Researcher: The target is a lysophospholipase from Bacillaceae.

Target sequence: MKIICLGDSLTEGLGISKVNAWPAVLQNELSVEIINKGISGDTSTGMLSRFYHDIVLNNPSHVIICAGGNDLWWNVDLNYILSNIYSMVKQAIHNNIQPIIAIHPPIHLENINRKEVWEPIAGFETFVLKAKELAKRIEQMVEINQFNLIDFRIPFQHHQQLKTEFFEGTDGVHPNELGHIALAKQAYQTMKEF

Starting minibinder: MSELEREVREEAEEIRRRFEEALEEAGIEDEEKKRRAKEAVEALLRLAERNPKKARNFLYFAEGGAMNVEESGTPESIVYIGQIILPFLR

Predicted starting complex, target first:
Amino acid sequence: MKIICLGDSLTEGLGISKVNAWPAVLQNELSVEIINKGISGDTSTGMLSRFYHDIVLNNPSHVIICAGGNDLWWNVDLNYILSNIYSMVKQAIHNNIQPIIAIHPPIHLENINRKEVWEPIAGFETFVLKAKELAKRIEQMVEINQFNLIDFRIPFQHHQQLKTEFFEGTDGVHPNELGHIALAKQAYQTMKEF
Amino acid sequence: MSELEREVREEAEEIRRRFEEALEEAGIEDEEKKRRAKEAVEALLRLAERNPKKARNFLYFAEGGAMNVEESGTPESIVYIGQIILPFLR
Repeated sequence: MKIICLGDSLTEGLGISKVNAWPAVLQNELSVEIINKGISGDTSTGMLSRFYHDIVLNNPSHVIICAGGNDLWWNVDLNYILSNIYSMVKQAIHNNIQPIIAIHPPIHLENINRKEVWEPIAGFETFVLKAKELAKRIEQMVEINQFNLIDFRIPFQHHQQLKTEFFEGTDGVHPNELGHIALAKQAYQTMKEF
Repeated sequence: MSELEREVREEAEEIRRRFEEALEEAGIEDEEKKRRAKEAVEALLRLAERNPKKARNFLYFAEGGAMNVEESGTPESIVYIGQIILPFLR
């Protein structure tokens, strides 16, 4: 079993040691080869553009796709994001690779230091609203098509309250080491059911 | 020039060099697409230099663009970002 994690800064492990990023933690828990192909700042378009080289040519058994966070920052149309995710999933299936879609953890709007964080194109509030809408649309796509889903929102909430102890710094987006451990545990628990 | 401003300029120069090398190694023949890719990266780096306290986002997007070209062999992702950001630079 060989897993490739395709994503952005969340997957790459921005702000923490890479050995503590959730793909590395998951690798240790599953005792399988996991390759981290996260690129900070990457969009669903960027992930699609490198899918053949980074995923197909490496012939993994599984790919975990966590996409759309930076697209939302750029105010990219949700339909375009969903289309790119769907295309990557279909490429995986065509090449006998099992795709897994991951939903990003929630955004901590109140944590954001607006003096040090560049504002999303449509503003912080719209960014948060569209992240929630993207998650709903991903759930719908997964349900309709019978795809596999890892929901990274789950470990970040308790009784619908955001667990704030999981965030690195003040950008409201990136998890700290505890957050990455929580993400890896969620991925592990979900993948046991596959 | 402040220490923060100097650090941003140095990182921007390193990213610029990395991006140019990535384009060259990718062997991209579409000259217009290469031109648009260079414009997009330069726009991000200029925004970083103009806004040192907020530069981290711009530098990460620019560096991510270079890494994407290295991995994909195409500048499509960074060209797309350029279409969004260039209007804000006039």

Modeller: Every structure and change in binding discussed here is a computational prediction, not an experimental observation.

Researcher: What happens with F58->W, F61->W and M67->E in the binder's helix 3, plus I84->Y in helix 4?

Modeller: That variant is a far poorer predicted binder. In the starting design, F58 rests on target W118, F61 on target G41, N70, W73 and W74, M67 on target I39, and I84 on target W74. The variant has no reliable pose, so the loss cannot be traced to any one mutation.

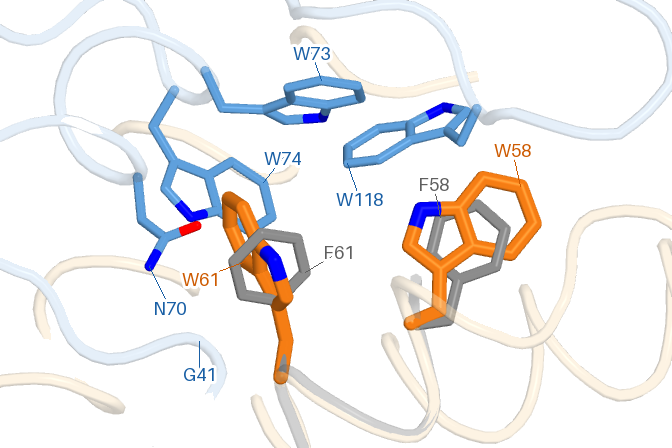
F61->W and F58->W on the earlier pose, with old side chains gray, new ones orange, and target G41, N70, W73, W74 and W118 blue. The close-ups each come from a single predicted structure, whose polar contacts are dashed; some don't hold up in repeat predictions, and the text doesn't count them.

Researcher: And F58->R alone?

Modeller: It is expected to reduce affinity sharply. A flexible, charged side chain replaces the ring against target W118, and the binder can no longer be placed with confidence. Lost hydrophobic packing is a likely cause.

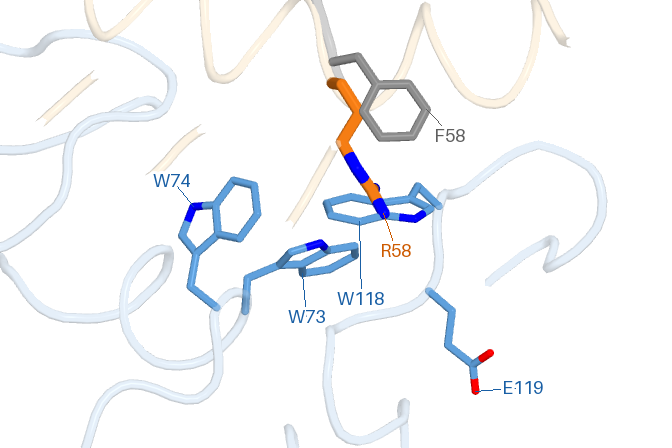
F58->R on the earlier pose, near target W73, W74, W118 and E119.

Researcher: What about the opposite charge, F58->E?

Modeller: This too is a much poorer predicted binder, with no dependable pose. Since either charge is costly, I infer that target W118 needs a nonpolar neighbour here.

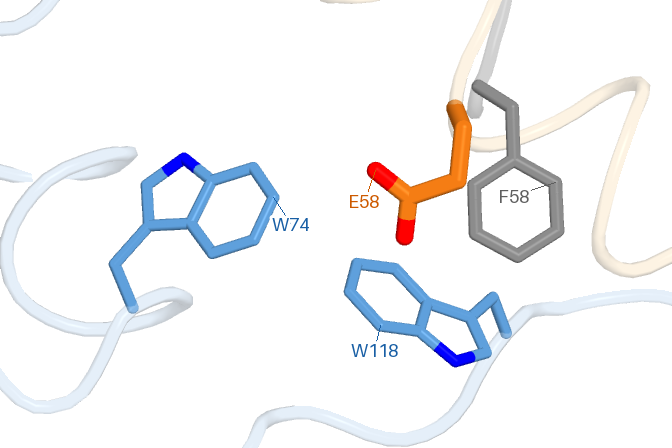
F58->E on the earlier pose, beside target W74 and W118.

Researcher: What does Y80->Q do in the binder's helix 4?

Modeller: It gives a better predicted binder and becomes the current lead. The tyrosine lies against target V76 and the target's own Y80, whereas glutamine sits against target T45 and hydrogen-bonds to it. A slimmer amide seems well suited to that threonine's hydroxyl.

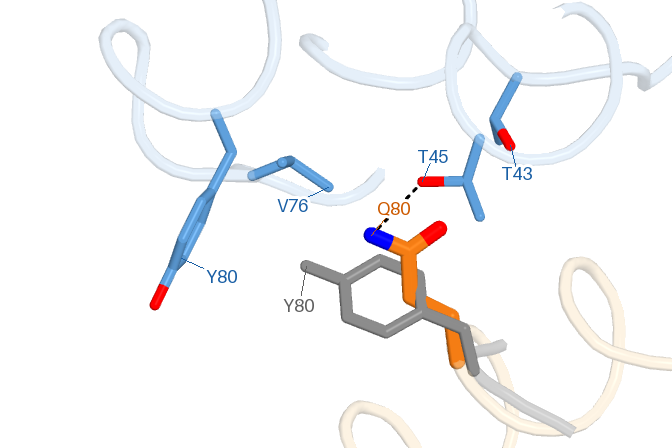
Binder Y80->Q among target T43, T45, V76 and Y80.

Researcher: How does N68->D, in helix 3, affect that lead?

Modeller: It is expected to reduce affinity greatly. Binder N68 hydrogen-bonds to target D42, S49 and the G46 backbone, while the aspartate variant finds no convincing pose. Aspartate lacks the amide's hydrogen-bond donor and would bring negative charge beside D42, which plausibly undoes this network.

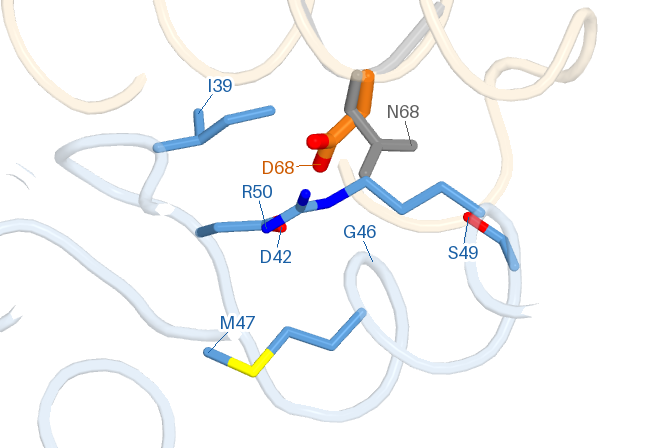
N68->D on the earlier pose, near target D42, G46, S49 and R50.

Researcher: Suppose N68->D comes with E71->D, I81->V and I84->L?

Modeller: The result is a far poorer predicted binder, and its pose shifts. Binder D68 and D71 make no lasting contact, giving up the asparagine's hydrogen bonds and E71's salt bridge to target K37. Binder L84 still meets target W74, but V81 only grazes it and L44 leaves it. Binder K54 also loses target K115 and E116. N68->D could account for the drop alone, so the other mutations cannot be judged.

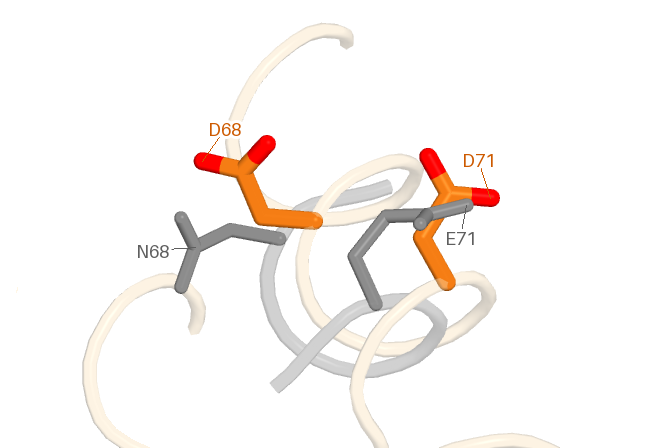
N68->D and E71->D, with the old binder laid onto the new pose.

Researcher: What about F61->W by itself?

Modeller: Expect a large reduction in affinity. Tryptophan touches the same target residues as phenylalanine: G41, N70, W73 and W74. Elsewhere, binder L44 loses target W74 and binder N68 loses target G46, although new contacts appear, including a hydrogen bond from N68 to target R50. The larger ring may nudge its neighbours out of place, but the contacts do not clearly explain so large a loss.

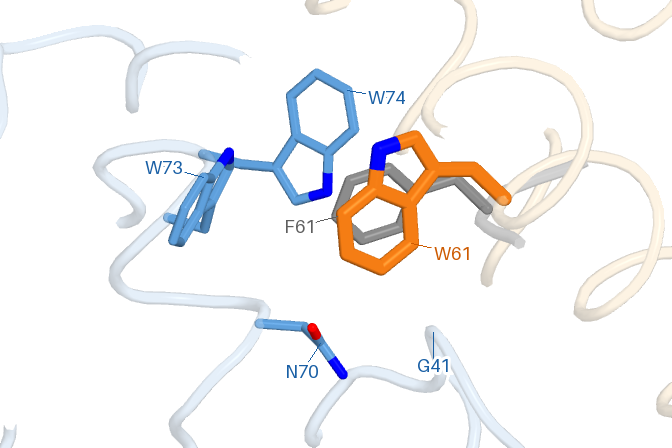
F61->W against target G41, N70, W73 and W74.

Researcher: And next door in helix 3, Y60->I?

Modeller: This is a far better predicted binder, so the current lead now carries I60 and Q80. Tyrosine only brushes target L14, S40 and G41, while isoleucine settles against S40. A compact, branched side chain probably fits this loop surface more snugly than a long aromatic one.

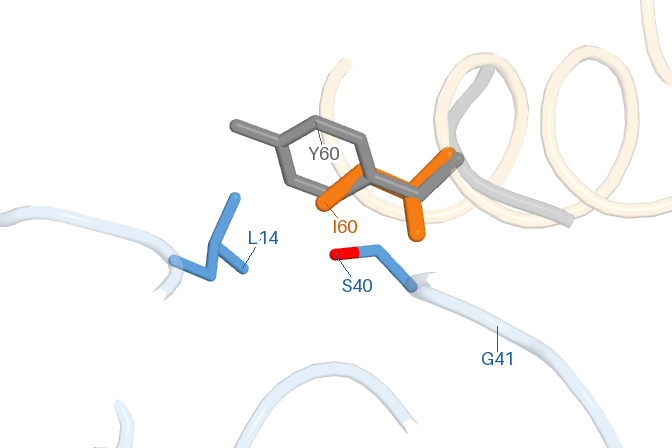
Y60->I beside target L14, S40 and G41.

Researcher: How does M67->R fare?

Modeller: Predicted affinity is about the same, and the current lead stays. Arginine keeps methionine's contact with target I39, adding a salt bridge to target E12 and a hydrogen bond to the target's G38 backbone. The cost of pulling charged groups from water may offset those gains.

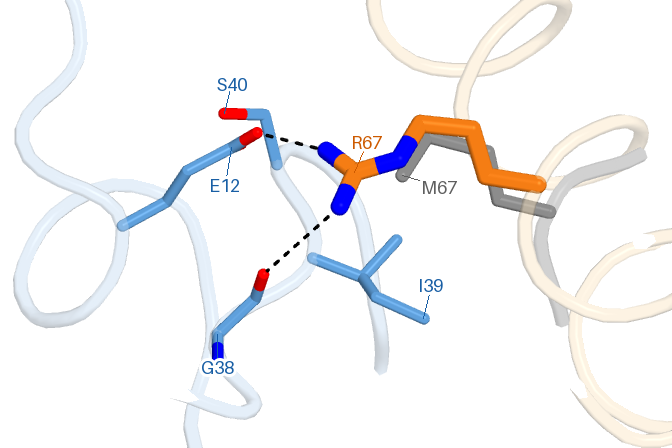
M67->R near target E12, G38, I39 and S40.

Researcher: What about I84->K?

Modeller: It leaves expected affinity essentially unchanged and is not kept. Isoleucine contacts target W74 and I121, while lysine lies along target W74 and V76 and hydrogen-bonds to the N75 backbone between them. Its hydrocarbon stem apparently stands in for isoleucine.

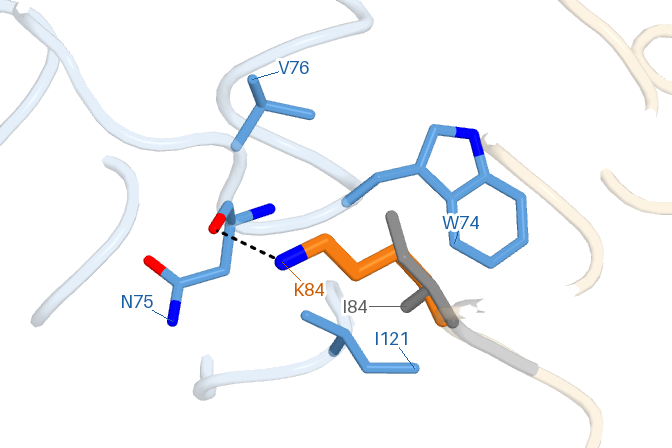
I84->K among target W74, N75, V76 and I121.

Researcher: And E76->K, also in helix 4?

Modeller: That makes a much poorer predicted binder, with no trustworthy pose. Binder E76 only skims target T45, so its direct contact does not explain the result. The charge reversal might upset longer-range electrostatics or the helix itself.

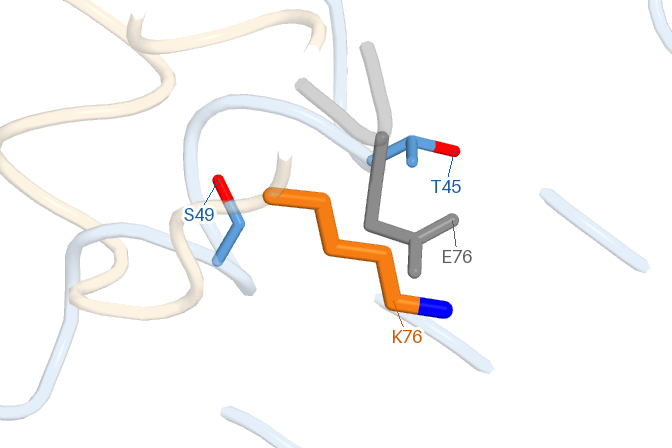
E76->K on the earlier pose, near target T45 and S49.

Researcher: What does K54->S do, in the loop before helix 3?

Modeller: It is expected to reduce affinity severely. Lysine stretches along target K115, E116, V117 and W118. With serine, the binder shifts and S54 hydrogen-bonds to target D42 instead. Salt bridges from binder R56 to target D171 and from binder E71 to target K37 disappear. The long side chain probably helps hold the binder's orientation.

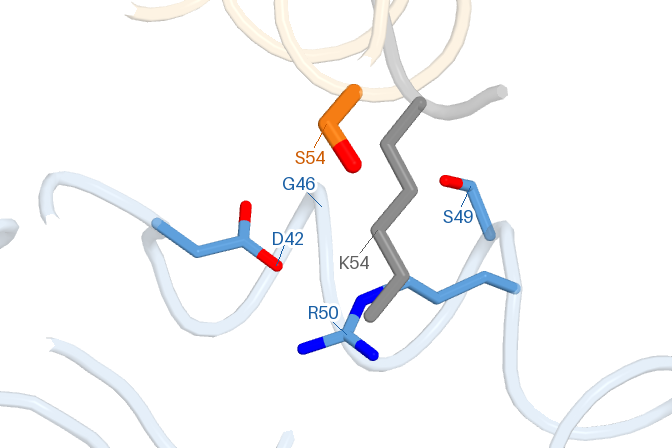
K54->S with the old binder laid onto the new pose, near target D42, G46, S49 and R50.

Researcher: How about F58->L, M67->R, I84->K and F88->K together?

Modeller: Together they are expected to enhance affinity, and all enter the current lead. Binder L58 keeps the nonpolar contact with target W118, and K88 keeps the contact with target I121. R67 again pairs with target E12, and K84 again reaches the target's N75 backbone. Binder L47 gains target W118 and binder Q80 gains target V76, though the salt bridges to target D171 and K37 are lost. M67->R and I84->K are each neutral alone, so the gain may come from the other mutations or from the combination.

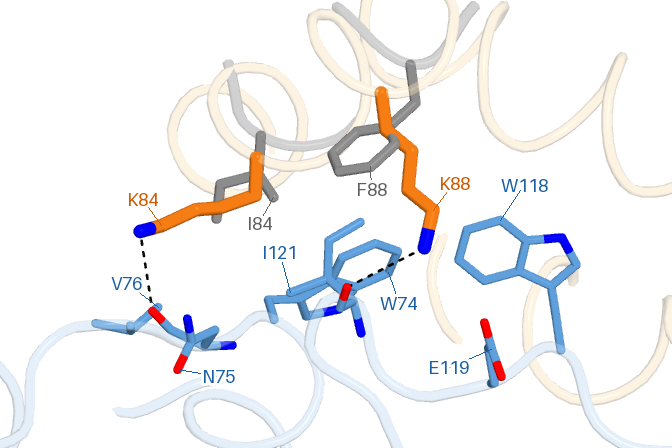
I84->K and F88->K near target W74, N75, V76, W118 and I121.

Researcher: What follows from L58->K, I60->E, E71->D and I85->Q?

Modeller: A far poorer predicted binder, whose placement is uncertain. In the current lead, L58 touches target W118, I60 target L14 and S40, and I85 target W74 and W118, while E71 hydrogen-bonds to target H53. Making those nonpolar side chains polar probably erodes the packing, although no mutation's effect is isolated.

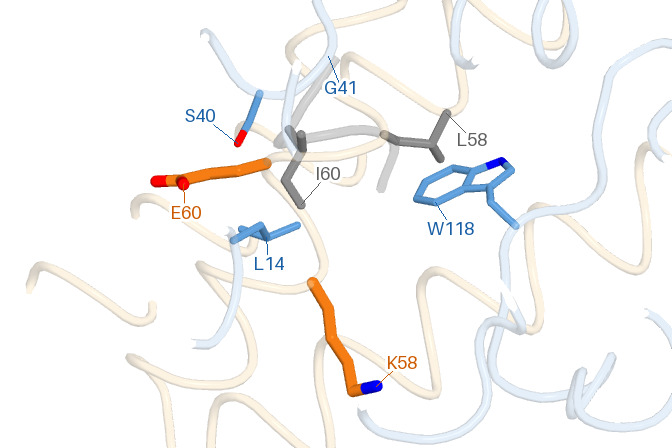
I60->E and L58->K with target L14, S40, G41 and W118.

Researcher: And E63->D, Q83->E, K84->Y and I85->L?

Modeller: Predicted binding hardly moves, so the current lead stands. Binder positions 63 and 83 have no stable target contact before or after. Y84 covers target W74, N75 and V76 without lysine's hydrogen bond, L85 keeps target W74 but loses W118, and binder I81 gains target T43. These small trades may cancel.

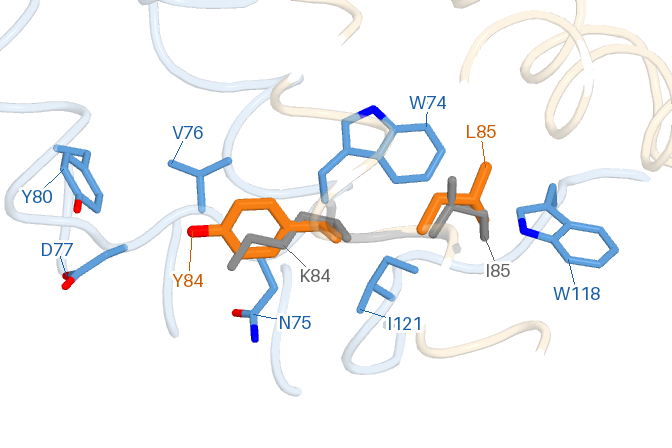
K84->Y and I85->L near target W74, N75, V76 and W118.

Researcher: Which design is best overall?

Modeller: The one carrying F58->L, Y60->I, M67->R, Y80->Q, I84->K and F88->K, a far better predicted binder than the start.

Its sequence: MSELEREVREEAEEIRRRFEEALEEAGIEDEEKKRRAKEAVEALLRLAERNPKKARNLLIFAEGGARNVEESGTPESIVQIGQKILPKLR

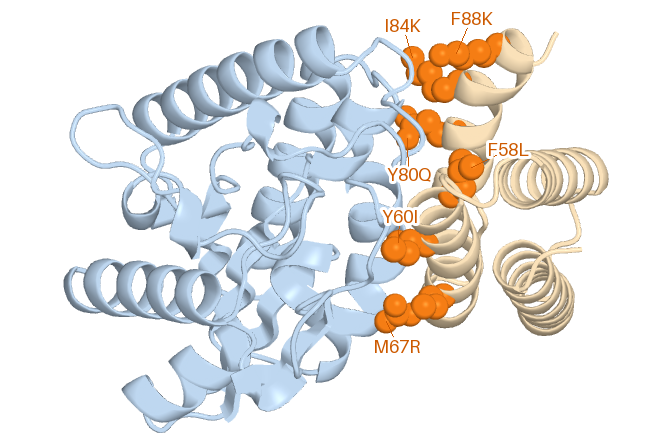
The whole final complex, with the target pale blue, the binder pale orange and the mutated side chains as orange spheres.

Researcher: What does this target want from a binder?

Modeller: The predictions favor nonpolar cover for target W74 and W118, supplied by binder L44, L47, L58, F61, I81 and I85, with a long K54 lying along the W118 loop. They also favor compact I60 against target S40, and amides at binder positions 68 and 80 to hydrogen-bond with target D42 and T45, respectively. Binder positions 67, 84 and 88 accept long, positively charged side chains that preserve packing, though an added salt bridge or hydrogen bond need not enhance predicted affinity.

They argue against a charge at binder position 58, tryptophan at 61, aspartate at 68, serine at 54 and lysine at 76.